The target is a DUF1667 domain-containing protein from Desulfobacterales: MEKPAEKKTKRKKEPKPLNRDKAKRYTCIVCPACCDLETDGVEVNGARCPKGEAFAKQEMIAPLRVITTTVRCETSKGVRMLPVKTACPVPLALIPEVMKQVKALRLSEIPAIGTPLKTGSSSESVEWVVTGELD

The starting design is a 67-residue minibinder: GVYFENGPPPPGEPPPPNNHIFIMEVDTREEIEASIRLLRRWLRRVRSPYYRRNYRMAIRMLRRMLQ

A model of the two together, with the target as the first chain:
Amino acid sequence: MEKPAEKKTKRKKEPKPLNRDKAKRYTCIVCPACCDLETDGVEVNGARCPKGEAFAKQEMIAPLRVITTTVRCETSKGVRMLPVKTACPVPLALIPEVMKQVKALRLSEIPAIGTPLKTGSSSESVEWVVTGELD
Amino acid sequence: GVYFENGPPPPGEPPPPNNHIFIMEVDTREEIEASIRLLRRWLRRVRSPYYRRNYRMAIRMLRRMLQ
Repeated sequence: MEKPAEKKTKRKKEPKPLNRDKAKRYTCIVCPACCDLETDGVEVNGARCPKGEAFAKQEMIAPLRVITTTVRCETSKGVRMLPVKTACPVPLALIPEVMKQVKALRLSEIPAIGTPLKTGSSSESVEWVVTGELD
Repeated sequence: GVYFENGPPPPGEPPPPNNHIFIMEVDTREEIEASIRLLRRWLRRVRSPYYRRNYRMAIRMLRRMLQ
């Protein structure tokens, strides 16, 4: 006598239906696998991990990026460059303005790693974090 | 000068999601030289072949700006 096989009610690998009017395709850039993703903003197909799903949904809403850059410091020993990054991702479209604001900073003291810095206005401020020692 | 490079990391972390952009805007010789020193220090500490390639490329570009 054979036992009946247990039914499996859900497979995570099967493609989910998408709203074809909203569906867009993205190439995941989270890791070297470069998954081909498709999303309508609710469901994501093609991701091999949760980071890929989150990437596709966010890219559809608005691409966000963390900016890593350097800021000029005028020290007693001359000009040094201080590595910083944005504390949170910022919209890709705002990067030129964000860079303009951070480039205008002129620091004369040497902040410690982790020191917060702010640029912009109180209503449109960007927070930065010091990520390394001066050169 | 404006420099865009995908890849120099926060220090010592696993690779971030590729939502990072590294931008190094430098105008004066002093800034360029300081930036090269910084990148060389990072190059000594970073193990990822991808980031090491990006740092070496960035250093080469900055050195060309000094010429």

At the center of the site is a target strand running from V66 to T70. Binder residues 19 to 23 pair with it through backbone hydrogen bonds, and the following loop reaches the target's M99 and K103. The binder's first helix lies across target residues R72, V79 to M81, P83 and E133 to D135.

All structures and changes in binding described here come from computation, and none has been measured. Each mutant is made from the best design so far and compared with it.

## Mutant 1: P11Q and F22Q

Binder P11 sits in a loop with no lasting target contact, while F22, on the pairing strand, rests against the target's T68. Changing both to glutamine is predicted to destabilize the complex, so neither edit is kept. Q11 still makes no steady contact, and Q22 only grazes T68. The lost aromatic packing may matter, but so may the stiffness that proline gave the loop.

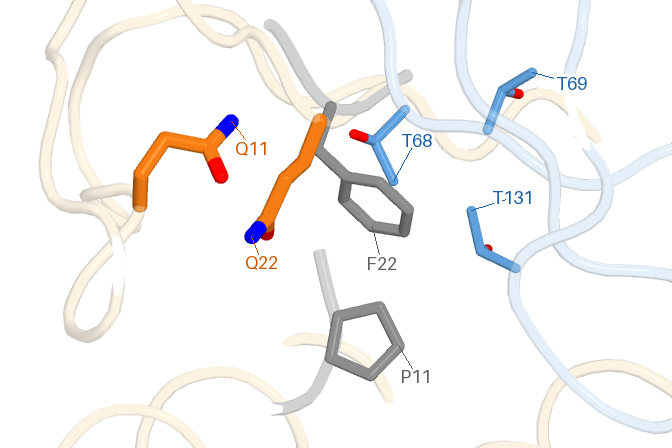
F22Q and P11Q near target T68, T69 and T131, with old side chains in gray, new ones in orange and target residues in blue. Here and below, any dashes link polar atoms that lie close in one sampled model; a bond that most other predictions lack is treated as absent in the text.

## Mutant 2: W42Y

W42, in the binder's first helix, lies against target P83. With tyrosine there, predicted stability is about the same, and W42 stays. The smaller ring hardly reaches P83, which suggests that this contact contributes little.

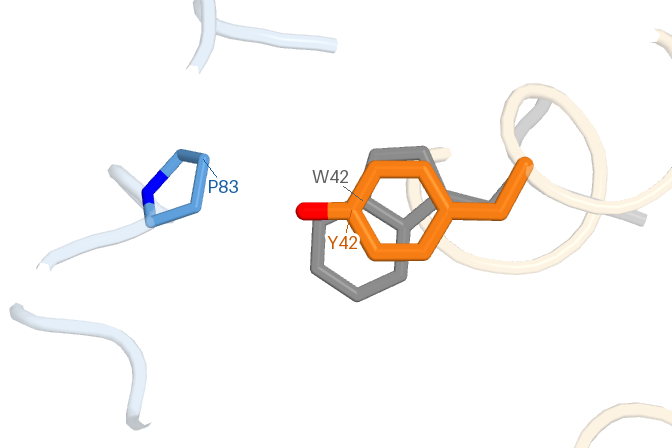
W42Y beside target P83.

## Mutant 3: H20D and E30P

Binder H20 leans on the target's V66 from the strand, and E30 on its V79 from the first helix. The pair is predicted to leave stability essentially unchanged and is not adopted. D20 and P30 keep the same partners, so these contacts seem to accept quite different side chains.

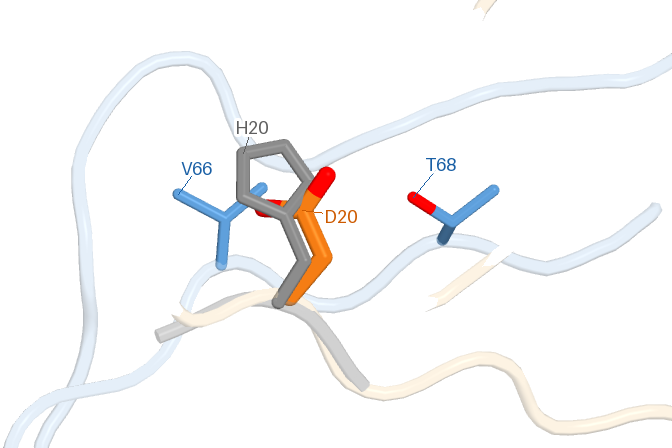
H20D with target V66 and T68.

## Mutant 4: N19P

Just ahead of the binder's strand, N19 touches target R65 and forms a backbone hydrogen bond with V66. Proline here is predicted to stabilize the complex, and this mutant becomes the best design so far.

P19 keeps both interactions and adds the target's I29, V30 and F55. Its nonpolar ring probably suits this hydrophobic patch better than an amide does, and its restricted backbone may hold the entrance to the strand in place. In the binder's second helix, Y50 and Y51 also come to rest on target P32.

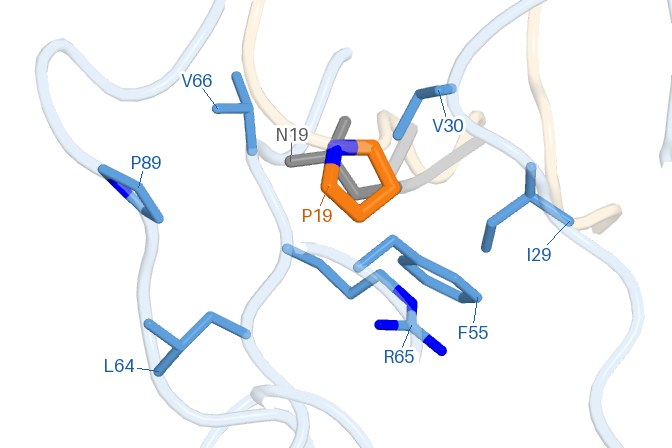
N19P among target I29, V30, F55, R65 and V66.

## Mutant 5: E5D and A34Y

Binder E5, in a loop, brushes target I29 and R65. A34, in the first helix, is in light contact with target V79, R80, M81 and D135. No real shift in stability is predicted, and both edits are dropped. D5 forms a salt bridge with R65 and Y34 settles against R80 and M81, but binder R41 loses its hydrogen bond to the backbone of target L134. Gains and losses may cancel.

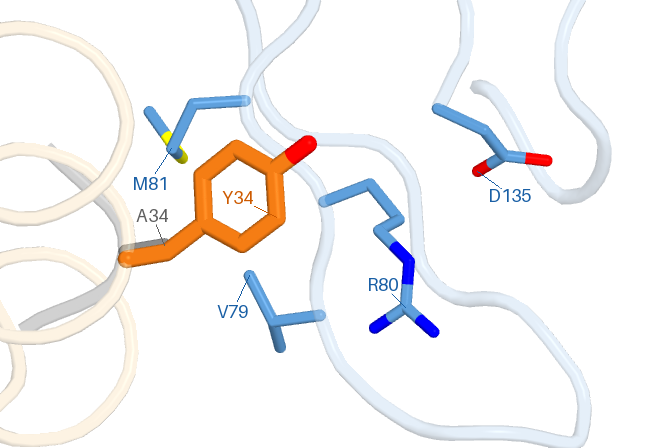
A34Y with target V79, R80, M81 and D135.

## Mutant 6: I21T and T28I

From the binder's strand, I21 nestles against target R65, I67 and I95 while its backbone bonds to V66 and T68. Binder T28, in a loop, just reaches target R72. These edits are predicted to destabilize the complex severely and are discarded. The mutant cannot be placed reliably on the target, so its contacts are unknown. A smaller, polar threonine would plausibly fit poorly between two isoleucines, though T28I may share the blame.

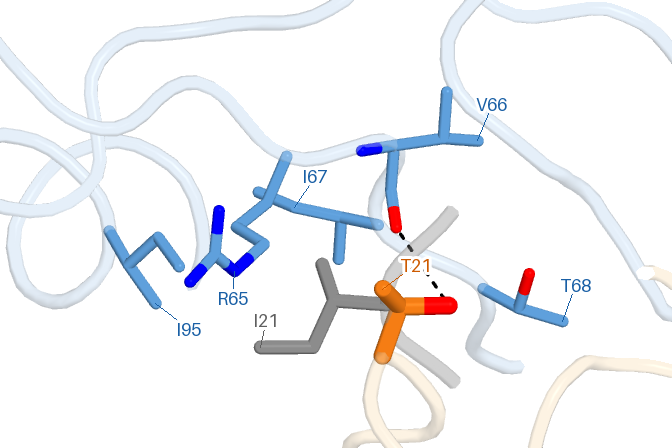
I21T with target R65, V66, I67, T68 and I95.

## Mutant 7: P19Y and M24F

Binder P19 contacts the target's I29, V30, F55 and R65, while M24, on the strand, skims its T69 and T70. Putting aromatic rings at both positions is predicted to destabilize the complex greatly, so P19 and M24 remain.

Y19 keeps the hydrophobic patch and the backbone bond to V66 but loses R65. F24 presses on T70, and binder Y51 leaves target P32. The extra bulk may shift the binder, or the loop may need proline's rigidity.

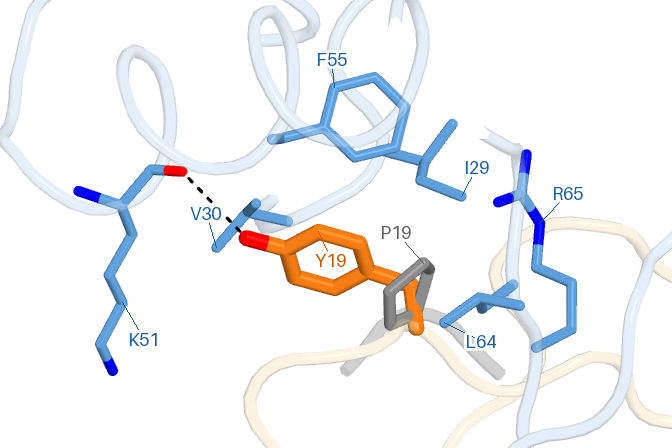
P19Y near target I29, V30, F55 and R65.

## Mutant 8: N6Q and M24K

Binder N6, in a loop, lies on target I29 and hydrogen-bonds to the backbone of target C31. M24 has only its faint contact with the target's T69 and T70. The prediction is a strongly destabilized complex, and the mutant is set aside.

Q6 loses the hydrogen bond and only brushes target I29 and R65, while K24 finds no steady partner. The salt bridge from binder E13 to target K85 also disappears. Glutamine may be too long for the bond to C31, but both this mutant and the previous one replace M24, so that position is suspect too.

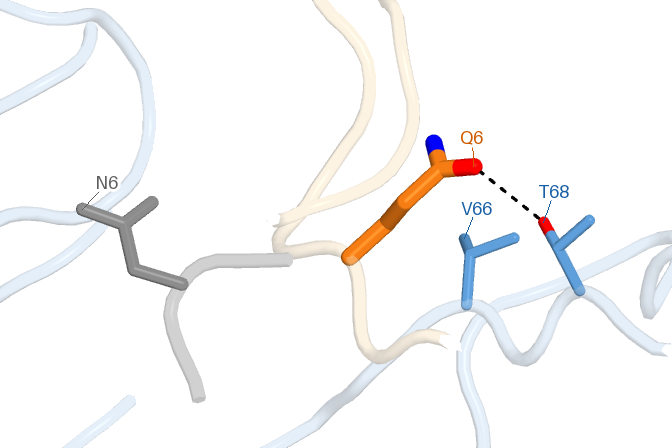
N6Q with target V66 and T68, the earlier binder superimposed on the new pose.

## Mutant 9: T28E

Binder T28 sits at the edge of contact with the target's positively charged R72. Glutamate here is predicted to destabilize the complex sharply, and threonine is retained.

E28 does form a salt bridge with R72. However, binder E31 stops packing against that arginine, P19 loses target R65, and E13 loses its bridge to target K85. The new charge probably competes for a partner already in use and disturbs the wider fit.

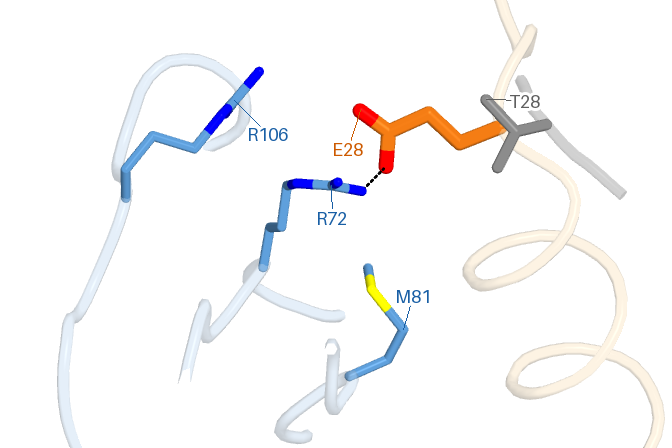
T28E with target R72, M81 and R106.

## Mutant 10: P19D and I21L

Binder P19 covers the target patch around I29 and F55, and I21 reaches target R65, I67 and I95. Together the edits are predicted to destabilize the complex, and neither goes forward.

The backbone hydrogen bonds survive, but D19 loses all of proline's packing and L21 keeps only R65. Binder N18 and Y51 also come away from target P89 and P32, respectively. Strand pairing alone seems insufficient without side chains that fit the hydrophobic surface alongside it.

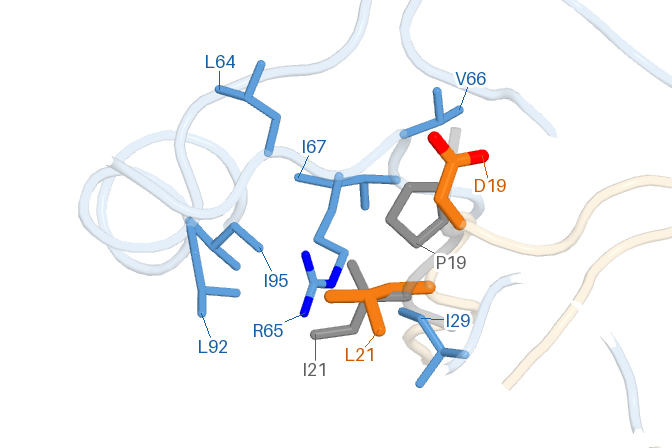
I21L and P19D with target I29, R65, V66, I67 and I95.

## Mutant 11: E31K and R37H

In the binder's first helix, E31 lies against target M81 and forms a salt bridge with R72. R37 bridges to target D135, although it is also near the like-charged R80. This combination is predicted to destabilize the complex heavily and is abandoned. No dependable bound structure emerges. Lysine would face R72 with the same charge, and a shorter, mostly neutral histidine would replace R37 poorly, so both salt bridges are probably lost.

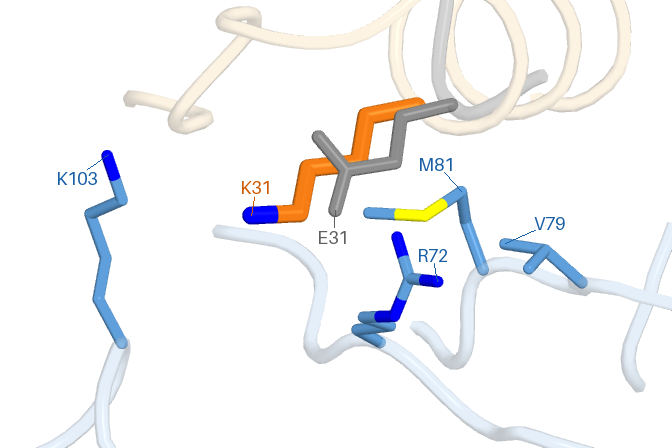
E31K near target R72, V79, M81 and K103, with the mutant superimposed on the earlier design's pose.

## Mutant 12: E5W and F22E

Binder E5 lightly touches target I29 and R65, and F22 rests on target T68. The edits are predicted to destabilize the complex by a wide margin, so the design stays as it is. The binder's placement is too uncertain to give contacts. Both mutants with a polar residue at 22 fare worse, hinting that phenylalanine supports the strand, but each carries a second edit, here a bulky tryptophan.

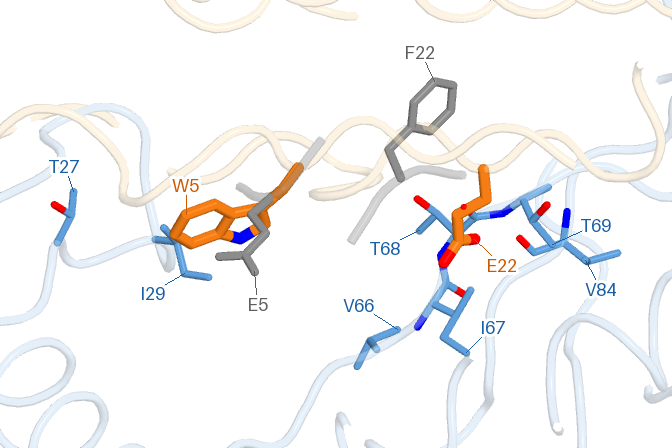
E5W and F22E near target I29 and V66 to T69, with the mutant superimposed on the earlier design's pose.

## Mutant 13: N18D and R47E

Binder N18 touches target P89, whereas R47, in a loop, has no regular target partner. Predicted stability holds about level, and the mutant is not taken up. D18 keeps P89 and adds target V66, while E47 stays clear of the target. Aspartate is close to asparagine in shape, which may explain why it is tolerated.

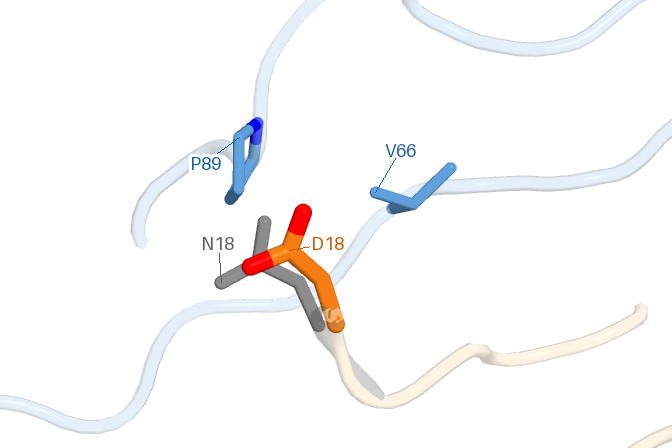
N18D with target V66 and P89.

## Mutant 14: P10A and E25D

Two binder loop residues change: P10, which lies on target T131, and E25, which lies on target M99 and K103. The complex is predicted to be about as stable as before, so the best design so far stands. A10 nearly loses T131, while D25 gives up M99 and forms a salt bridge with K103. A gain at one position could be masking a loss at the other.

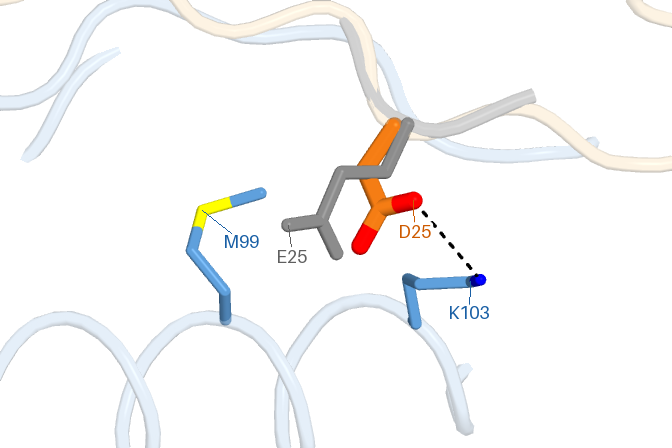
E25D with target M99 and K103.

## Mutant 15: R47E and M57I

Neither binder R47 nor M57, in the second helix, holds a steady contact with the target. Changing them is predicted to stabilize the complex, and both edits are carried forward.

The contacts do not explain this. Neither new residue engages the target, and binder F22 even loses its packing on target T68. An effect on the binder's own fold or charge is possible. R47E brought no gain alongside N18D, which points tentatively to M57I, but neither edit is tested alone.

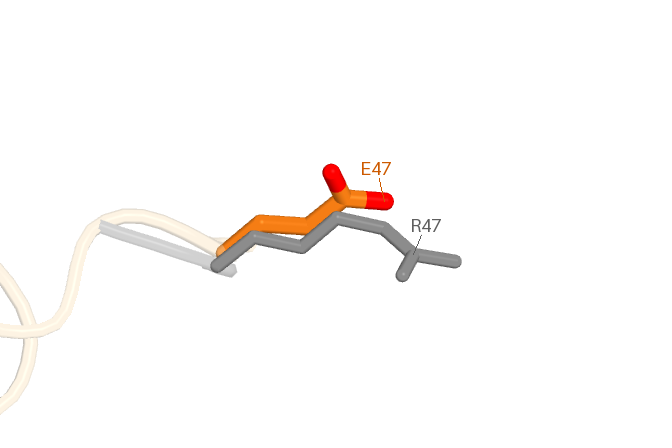
R47E, with no target residue close enough to be drawn.

## Mutant 16: E25D and R41K

Binder E25 rests on target M99 and K103. R41, in the first helix, lies against target D135 and hydrogen-bonds to the backbone of L134 and D135. This pair is predicted to stabilize the complex, giving a new best design so far.

D25 again trades M99 for a salt bridge with K103, and K41 keeps only the bond to L134. The shorter acid may place its charge better against K103. Yet E25D gave no net gain with P10A, so the credit remains shared.

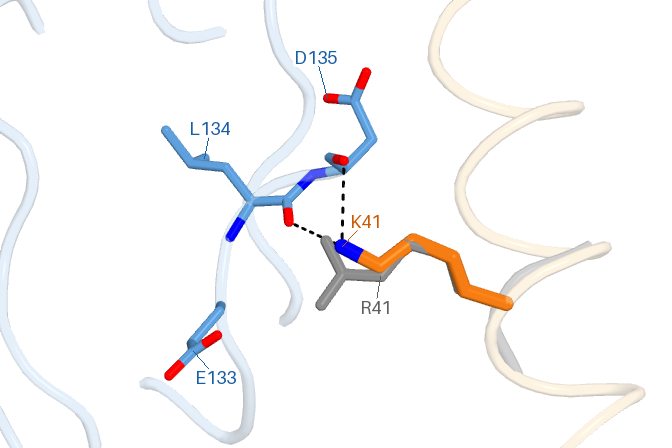
R41K beside target E133, L134 and D135.

## Mutant 17: E30G and R37K

On the binder's first helix, E30 touches target V79, and R37 packs and forms a salt bridge with target D135. The two edits are predicted to destabilize the complex substantially and are not kept.

G30 and K37 barely reach those partners. Binder K41 takes over the bridge to D135 but releases target L134, while binder L38 loses D135 and P10 loses target T68. Binder E5 gains packing on target I29 and a bridge to R65, apparently too little to compensate. Glycine may loosen the helix, and lysine lacks arginine's broad charged head.

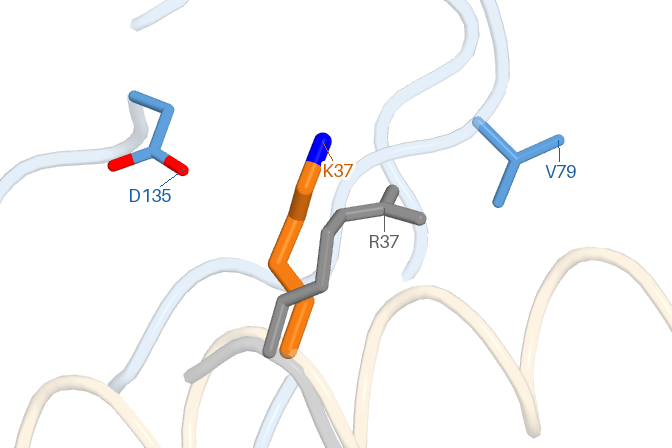
R37K with target V79 and D135.

## What this target wants

The best design overall is mutant 16, which carries N19P, E25D, R41K, R47E and M57I. It is predicted to form a far more stable complex than the starting design, with a confidently modelled interface.

Its sequence is: GVYFENGPPPPGEPPPPNPHIFIMDVDTREEIEASIRLLRKWLRRVESPYYRRNYRIAIRMLRRMLQ

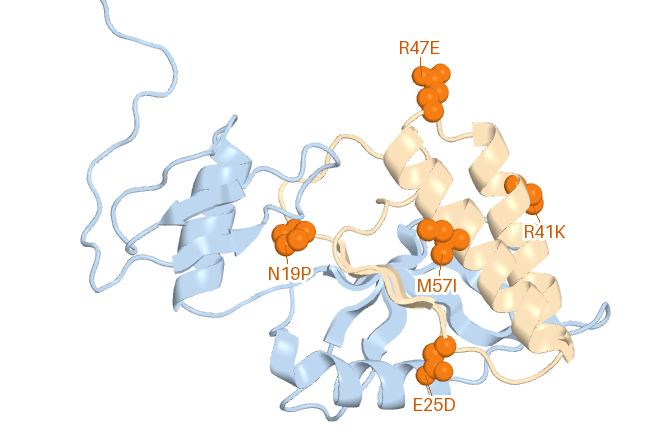
The whole final complex, with the target in pale blue, the binder in pale orange and the side chains that differ from the start as orange spheres.

The predictions favor a binder strand paired with the target's V66 to T69 and backed by well-fitting nonpolar side chains. Proline at binder position 19, against target I29, F55 and R65, is the only gain traced to a single edit. The favored design also has I21 against target I67 and I95, and I23 against target M99. More contacts come from binder N6, bonded to the backbone of target C31, and from Y50 and Y51 on target P32.

Around this core, the predictions favor complementary charges: binder acids at 25 and 27 for target K103, at 31 for R72 and at 13 for K85, with arginine at 37 for D135. Binder positions 18, 20, 34 and 42 appear more forgiving.

The clearest edit to avoid is glutamate at binder position 28, which is predicted to destabilize the complex despite its new salt bridge. Paired edits also argue, less directly, against replacing P19, I21 or M24, putting a polar residue at 22 or glycine at 30, reversing the charge at 31, or giving up R37.